Side-chain swaps in a minibinder against a hemerythrin-like protein

The binder covers a largely helical surface of a hemerythrin-like domain-containing protein from saccharomyceta, along with part of its C-terminal tail. The binder has 63 residues and initially faces this surface mainly with its second helix.

Target sequence: MSDQCDTKNSNDTAPSQGAEVDCDKPEKELPKLTPAEFRVYNRLAEHMDYFHNHFRHSWNELYTACSDNKRPSGVSIRQFLNMGSQFLSQLNVHHSIEEQSIFPVLAKKMPEFKKEVHLLKQHKEIHKGMDRLEAYLMDCRSGEKELRLDEMKKVMDSFGKVLWDHLDDEVKTLRAENMRKYWTQEEMRRLPI

Starting binder sequence: NKEEFEKELKEFVKEIRKELKEEGVSKEDAEEAVRFRGLIYYMDYIIDNGQLYSLEEVEELLK

This is the structural model for those sequences.
């Protein structure tokens, strides 16, 4: 069984790929973590990514319907509006727990989780977009507006990029390669999250 | 349903408090652990069930 990375033999080739390297700019300059150490340091990223994949799935269900201009088969207008409200309610709870509990704990040592920095600015913009989508869904429920999937798409597009960037950026910040800069293994084990 | 979740959460909290007391964890540290682990429990719950409480309601249940 061949187990080497030999695809990178040429000048721009070969083995530069040892680059699985994985550990880039401080990653490459730090000792490689054992699998056990990696699991400790990467635990928060994996758990957060689990939550984020749920939100990606929920977003995609709504967004695909809007892009195709067609509700899913067997889903009434009322059920579809409920899907949208469920997505917003769940995302709001997730962000609230992050802001009130998770981020303050991490911010004790990590500048990335302090107020007025990238991740929290993303949260602010996402909340504005969530408010717009909630208002649209409420207008549809009340009969103030007829549900139009192209209009709903425009509302979703108004914050979709920042949401998706944030779902990636937060997990990247929590990856082992970054967490090891701030926390010891014992501290990682004692984090309640 | 809500009643079932509340019952399950209270049992989860009860077991955590029992374990932490047996381990000699201070009351202050135990309360902190209950809050965080209970909030994580709720985040896991909503993914599978789609049913939501306000965050305030969940925090109150954890007391």
């Amino acid at each position: 069984m061949s187990d080497q990375c030999d695809t990178k033999n040429s000048n721009d080739t070969a083995p530069s790929q040892g680059a699985e390297v994985d550990c880039d700019k401080p990653e490459k300059e730090l000792p490689k973590l054992t699998p056990a150490e990696f699991r400790v340091y990467n635990r928060l990223a994996e758990h957060m990514d689990y939550f984020h994949n749920h939100f990606r799935h929920s977003w995609n269900e709504l967004y695909t319907a809007c892009s195709d201009n067609k509700r899913p088969s067997g889903v009434s207008i009322r059920q579809f509006l409920n899907m949208g409200s469920q997505f917003l309610s769940q995302l709001n709870v997730h962000h609230s727990i992050e802001e009130q509990s998770i981020f303050p704990v991490l911010a004790k040592k990590m500048p990335e989780f302090k107020k007025e920095v990238h991740l929290l600015k993303q949260h602010k913009e996402i909340h504005k977009g969530m408010d717009r989508l909630e208002a649209y869904l409420m207008d549809c429920r009340s009969g103030e507006k007829e549900l139009r999937l192209d209009e709903m798409k425009k509302v979703m597009d108004s914050f979709g990029k920042v949401l998706w960037d944030h779902l990636d950026d937060e997990v990247k910040t929590l990856r082992a390669e970054n967490m090891r800069k701030y926390w010891t293994q014992e501290e990682m084990r004692r984090l309640p999250i | 349903n809500k009643e079932e979740f509340e019952k399950e959460l209270k049992e989860f909290v009860k077991e955590i408090r029992k374990e932490l007391k047996e381990e000699g964890v201070s009351k202050e540290d135990a309360e902190e652990a209950v809050r965080f682990r209970g909030l994580i429990y709720y985040m896991d719950y909503i993914i599978d069930n789609g049913q939501l409480y306000s965050l305030e309601e969940v925090e109150e249940l954890l007391k």

All structures and outcomes here come from computation, not from measurements of binding. Each mutant carries swaps in the binder and is compared with the baseline, the best design so far.

Q: What does I16V, in helix 1, do?

A: The predicted effect is neutral, so the baseline stays. Neither isoleucine nor the smaller valine makes a lasting contact with the target.

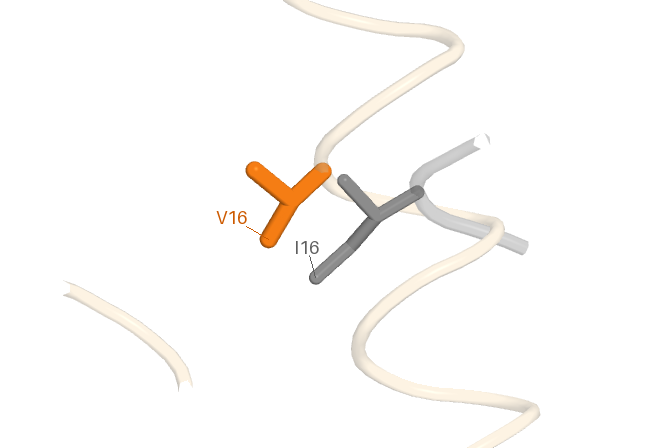
I16V has no target residue near enough to draw; close-ups show old side chains in gray, new ones in orange and target residues in blue. Here and below, any dashes link polar atoms that lie close in one sampled model; a bond that most other predictions lack is treated as absent in the text.

Q: How does E59Q, in helix 3, fare?

A: It ranks about the same and is not kept. Glutamate only grazes target Q100, whereas glutamine hydrogen-bonds to it. That bond may be worth little more than the bonds to water it replaces.

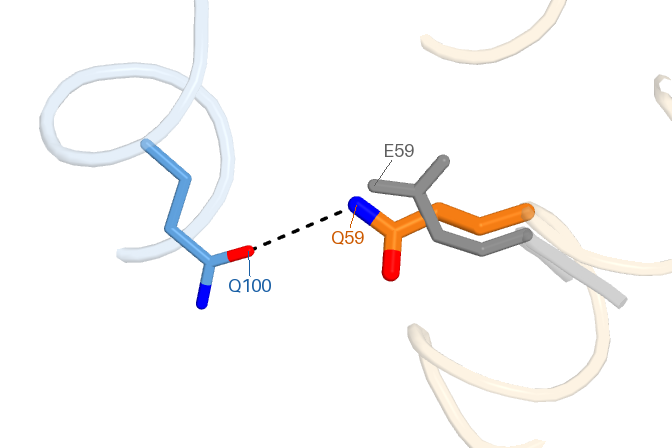
E59Q is shown with target Q100.

Q: What follows from R35E in helix 2, with L52I and Y53K in the loop after it?

A: The ranking hardly moves, and the baseline stands. R35 hydrogen-bonds to target S101, which E35 merely brushes. Neither loop position holds the target before or after. The hydrogen bond appears dispensable in this combination.

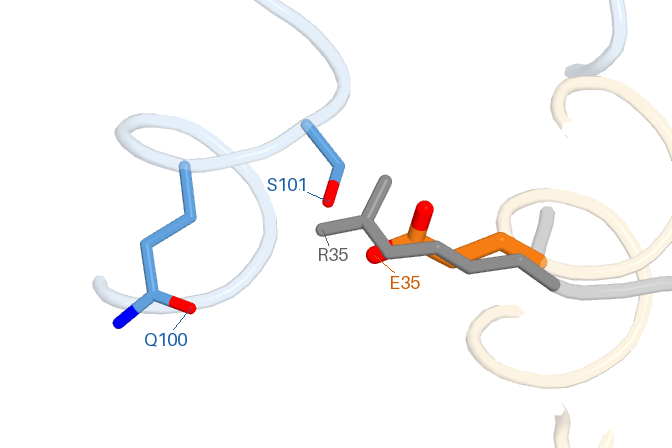
R35E is shown with target Q100 and S101.

Q: What about Y42W and I46Q in helix 2, plus Y53D in the loop?

A: The mutant ranks worse and is dropped. In the baseline, I46 rests against target Q90 and V93, with a backbone hydrogen bond to the former, while Y42 skims target V93. The mutant cannot be placed reliably. Making position 46 polar could spoil a hydrophobic contact, but the three swaps are not tested separately.

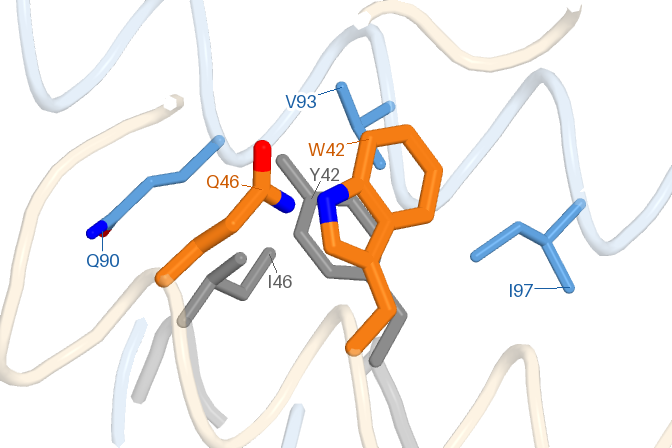
I46Q and Y42W appear with target Q90, V93 and I97.

Q: How does I47A, in helix 2, compare?

A: The predicted effect is positive, and I47A enters the baseline. Isoleucine lies against target Y50, F51 and H54, and alanine keeps the first two. Binder F36 and M43 now reach target I102, and binder D48 hydrogen-bonds to target Y50, although I46 loses its backbone bond. A smaller side chain probably lets the helix settle better against these rings.

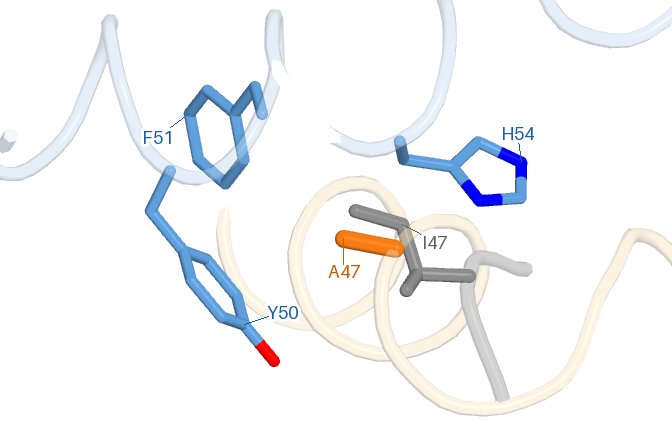
I47A is shown with target Y50, F51 and H54.

Q: What happens with L39S, also in helix 2?

A: This swap is predicted to stabilize the complex and is kept. Leucine touches target I97, while serine touches target I102. Salt bridges form from binder E23 to target R190 and from binder E32 to target K108. Giving up a hydrophobic side chain is usually costly, so the benefit may come from room for the helix to adjust.

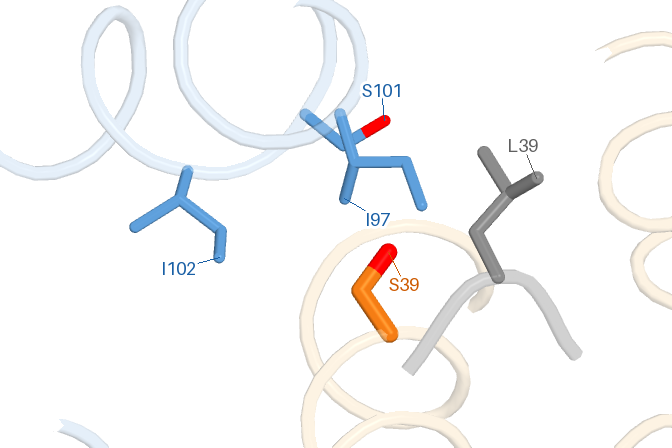
L39S appears beside target I97, S101 and I102.

Q: What comes of pairing F36L in helix 2 with L52V in the loop?

A: There is no clear predicted change, and the pair is set aside. F36 nestles among target L44, I102, V105, L106, L191 and P192, whereas L36 meets target S101, P192 and I193. Position 52 loses target Q86 and Q90. The binder shifts and both salt bridges break, but new contacts from binder S39 and I40 may compensate.

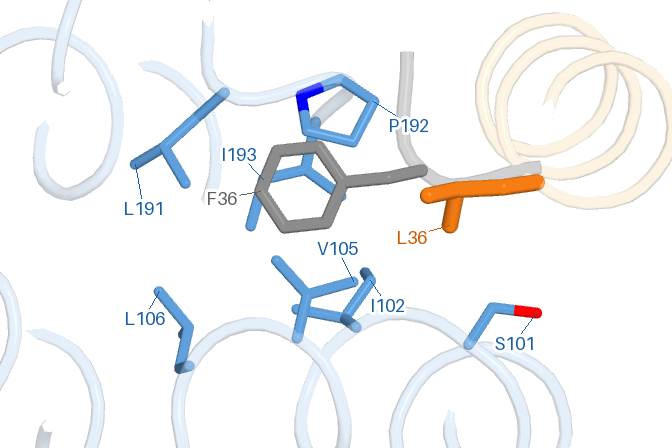
F36L is shown with target S101, I102, V105, L106, L191, P192 and I193.

Q: How do L20K in helix 1 and E32S and D48E in helix 2 fare together?

A: They rank far worse and are discarded. In the baseline, L20 lightly touches target R190 and I193, E32 contacts target V105 and pairs with target K108, and D48 hydrogen-bonds to target Y50. No dependable arrangement emerges for the mutant. Serine cannot keep the salt bridge, and lysine may repel the target's arginine, but the cause remains uncertain.

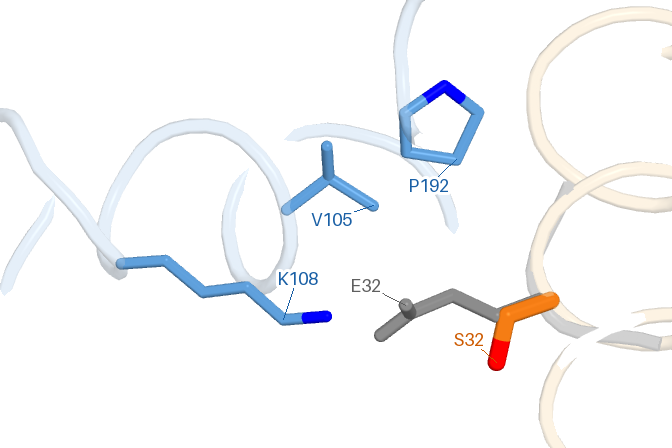
E32S, overlaid on the earlier design's pose, appears with target V105, K108 and P192.

Q: What do F36H and D44Y in helix 2 do alongside Y53L in the loop?

A: The mutant ranks level with the baseline, which stays. H36 trades phenylalanine's hydrophobic contacts for a hydrogen bond to target S101. Y44 preserves aspartate's hydrogen bond to target H47 and adds contact with target F51. Position 53 loses a backbone bond to target Q90, and the binder shifts, shedding both salt bridges. Gains and losses seem to cancel.

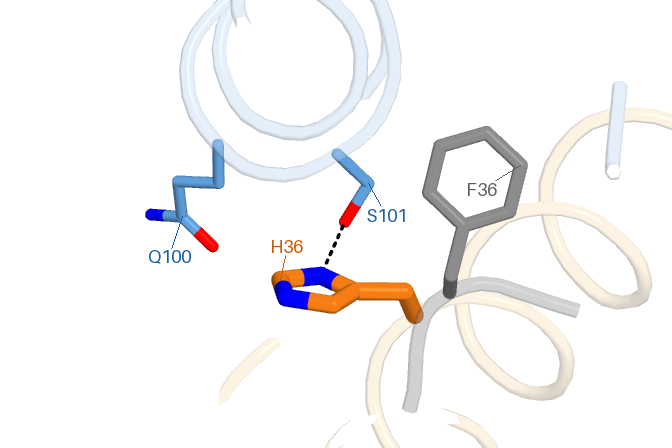
F36H appears with target Q100 and S101, with the old binder overlaid on the new pose.

Q: What if I40F, in helix 2, accompanies F36L and L52V?

A: The mutant ranks better, and all three swaps carry forward. I40 touches target L44 and H47, while F40 spans target H47, F51, I102 and I193. L36 sits against target S101, V105 and P192, V52 has no persistent partner, and the salt bridges vanish as the binder moves. Because the other two swaps are neutral on the same baseline, I40F makes the difference in this setting. Its ring plausibly fills space between the target's helices and tail.

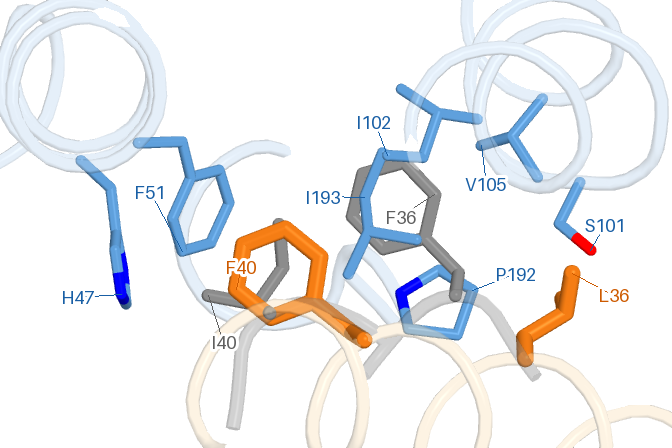
F36L and I40F are shown with target H47, F51, S101, I102, V105, P192 and I193.

Q: What is the effect of A33I in helix 2 with Q51E in the loop?

A: The predicted effect is positive, and both join the baseline. Unlike alanine, I33 reaches target P192. Position 51 gives up a hydrogen bond to target S89 and just grazes target Q90. Nearby, binder G50 gains a backbone hydrogen bond to target Q90, and V52 settles against target S89 and Q90. The added hydrophobic contact, the new loop contacts or both could be responsible.

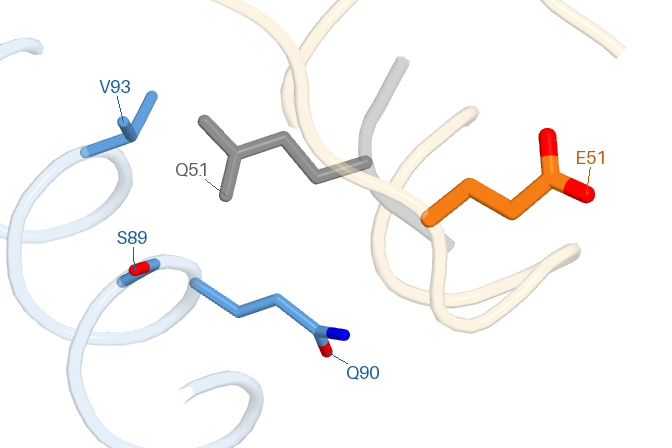
Q51E appears with target S89, Q90 and V93.

Q: Where does D44V, in helix 2, rank?

A: It is predicted to destabilize the complex greatly, so D44 stays. Aspartate hydrogen-bonds to target H47 and lies against it and target F51. With valine, the binder's placement becomes uncertain. Valine's side chain cannot hydrogen-bond, while the tyrosine tolerated earlier among other swaps keeps that bond, suggesting that the bond matters more than the charge.

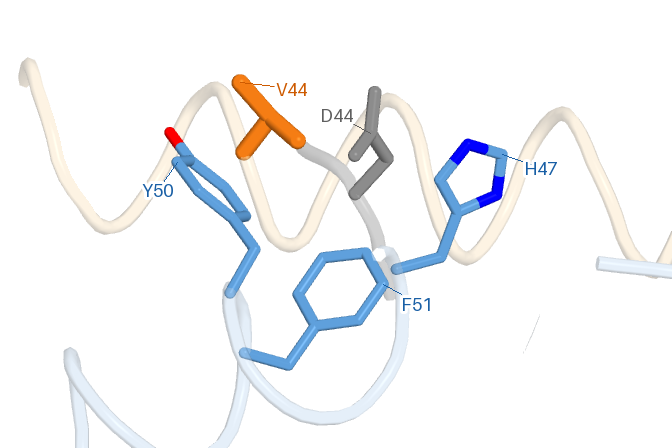
D44V is shown with target H47, Y50 and F51.

Q: What do M43R, I46E and A47E, all in helix 2, produce?

A: The predicted effect is strongly negative, and none is kept. In the baseline, M43 fits among target F51, H94, I97 and I102, I46 covers target Q90 and V93, and A47 faces target Y50, F51 and H54. The mutant finds no convincing position. Burying charges on this largely nonpolar surface is probably costly, though no single swap can be blamed.

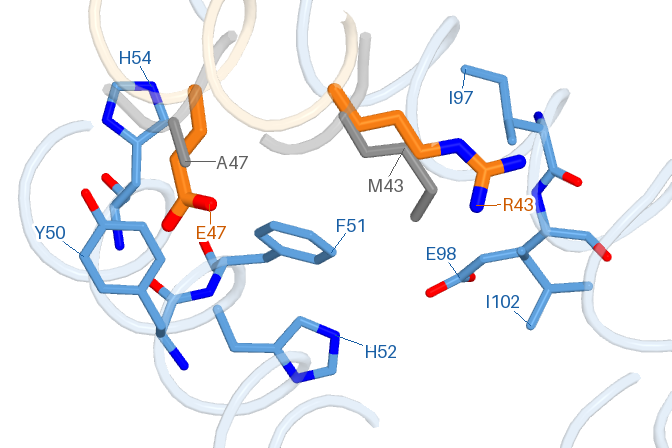
M43R and A47E, overlaid on the earlier design's pose, appear with target Y50, F51, H52, H54, I97, E98 and I102.

Q: How does Y42L, in helix 2, turn out?

A: It ranks worse, so tyrosine remains. Y42 leans on target V93, while leucine scarcely reaches target I97. Binder M43 also loses target H94 and I102, although E32 regains its salt bridge. The ring may help keep the neighbouring methionine seated.

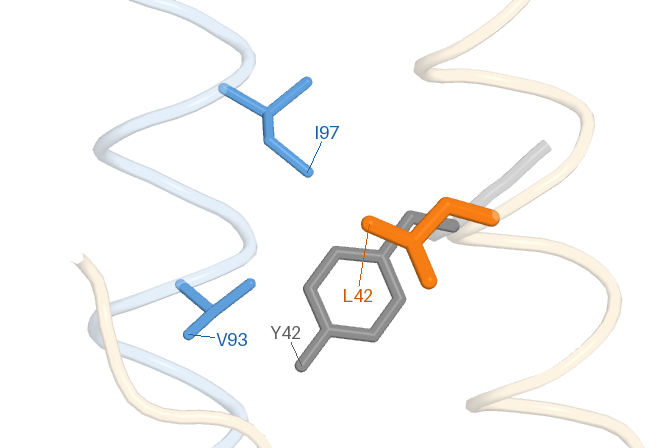
Y42L is shown with target V93 and I97.

Q: What does A47V, in helix 2, do?

A: It is predicted to destabilize the complex, and alanine is retained. Both residues touch target Y50, F51 and H54, but with valine the binder's loop loses G50's bond to target Q90 and V52's contact with target S89. As with isoleucine, branched bulk may prop the helix out of position, and alanine is also the better helix former.

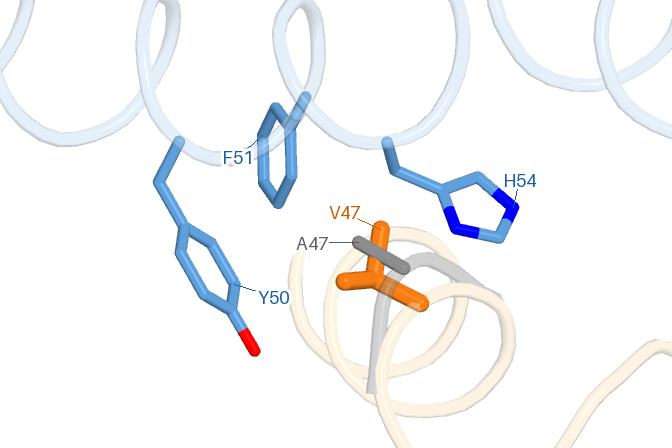
A47V appears with target Y50, F51 and H54.

The best design combines A33I, F36L, L39S, I40F, I47A, Q51E and L52V. It ranks far better than the start, and its interface is predicted with confidence.

Final binder sequence: NKEEFEKELKEFVKEIRKELKEEGVSKEDAEEIVRLRGSFYYMDYIADNGEVYSLEEVEELLK

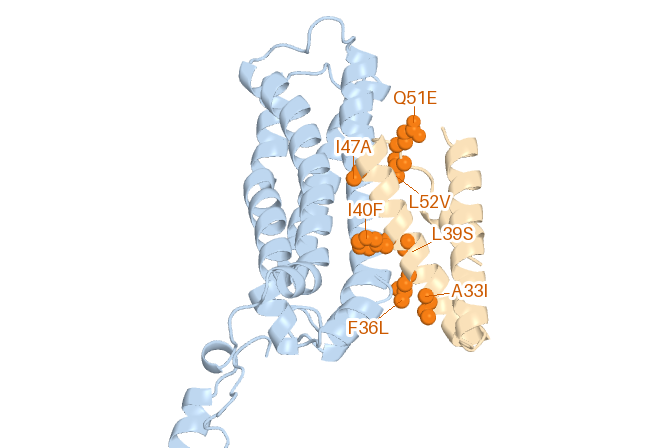
The final complex shows the target in pale blue and the binder in pale orange, with side chains that differ from the start as orange spheres.

For this target, the predictions favor a mostly hydrophobic face on binder helix 2. It has an aromatic ring at 40 reaching target F51 and I102, tyrosine at 42, nonpolar side chains at 43 and 46, and a hydrogen-bonding partner for target H47 at 44. Small residues suit 39 and 47. At the edges, binder I33 and L36 cover target P192, while the loop at G50 and V52 meets target Q90.

The predictions disfavor branched bulk at 47, valine at 44, leucine at 42, and charges placed together at 43, 46 and 47. Peripheral hydrogen bonds and salt bridges appear to be less dependable guides than the fit of this central helix.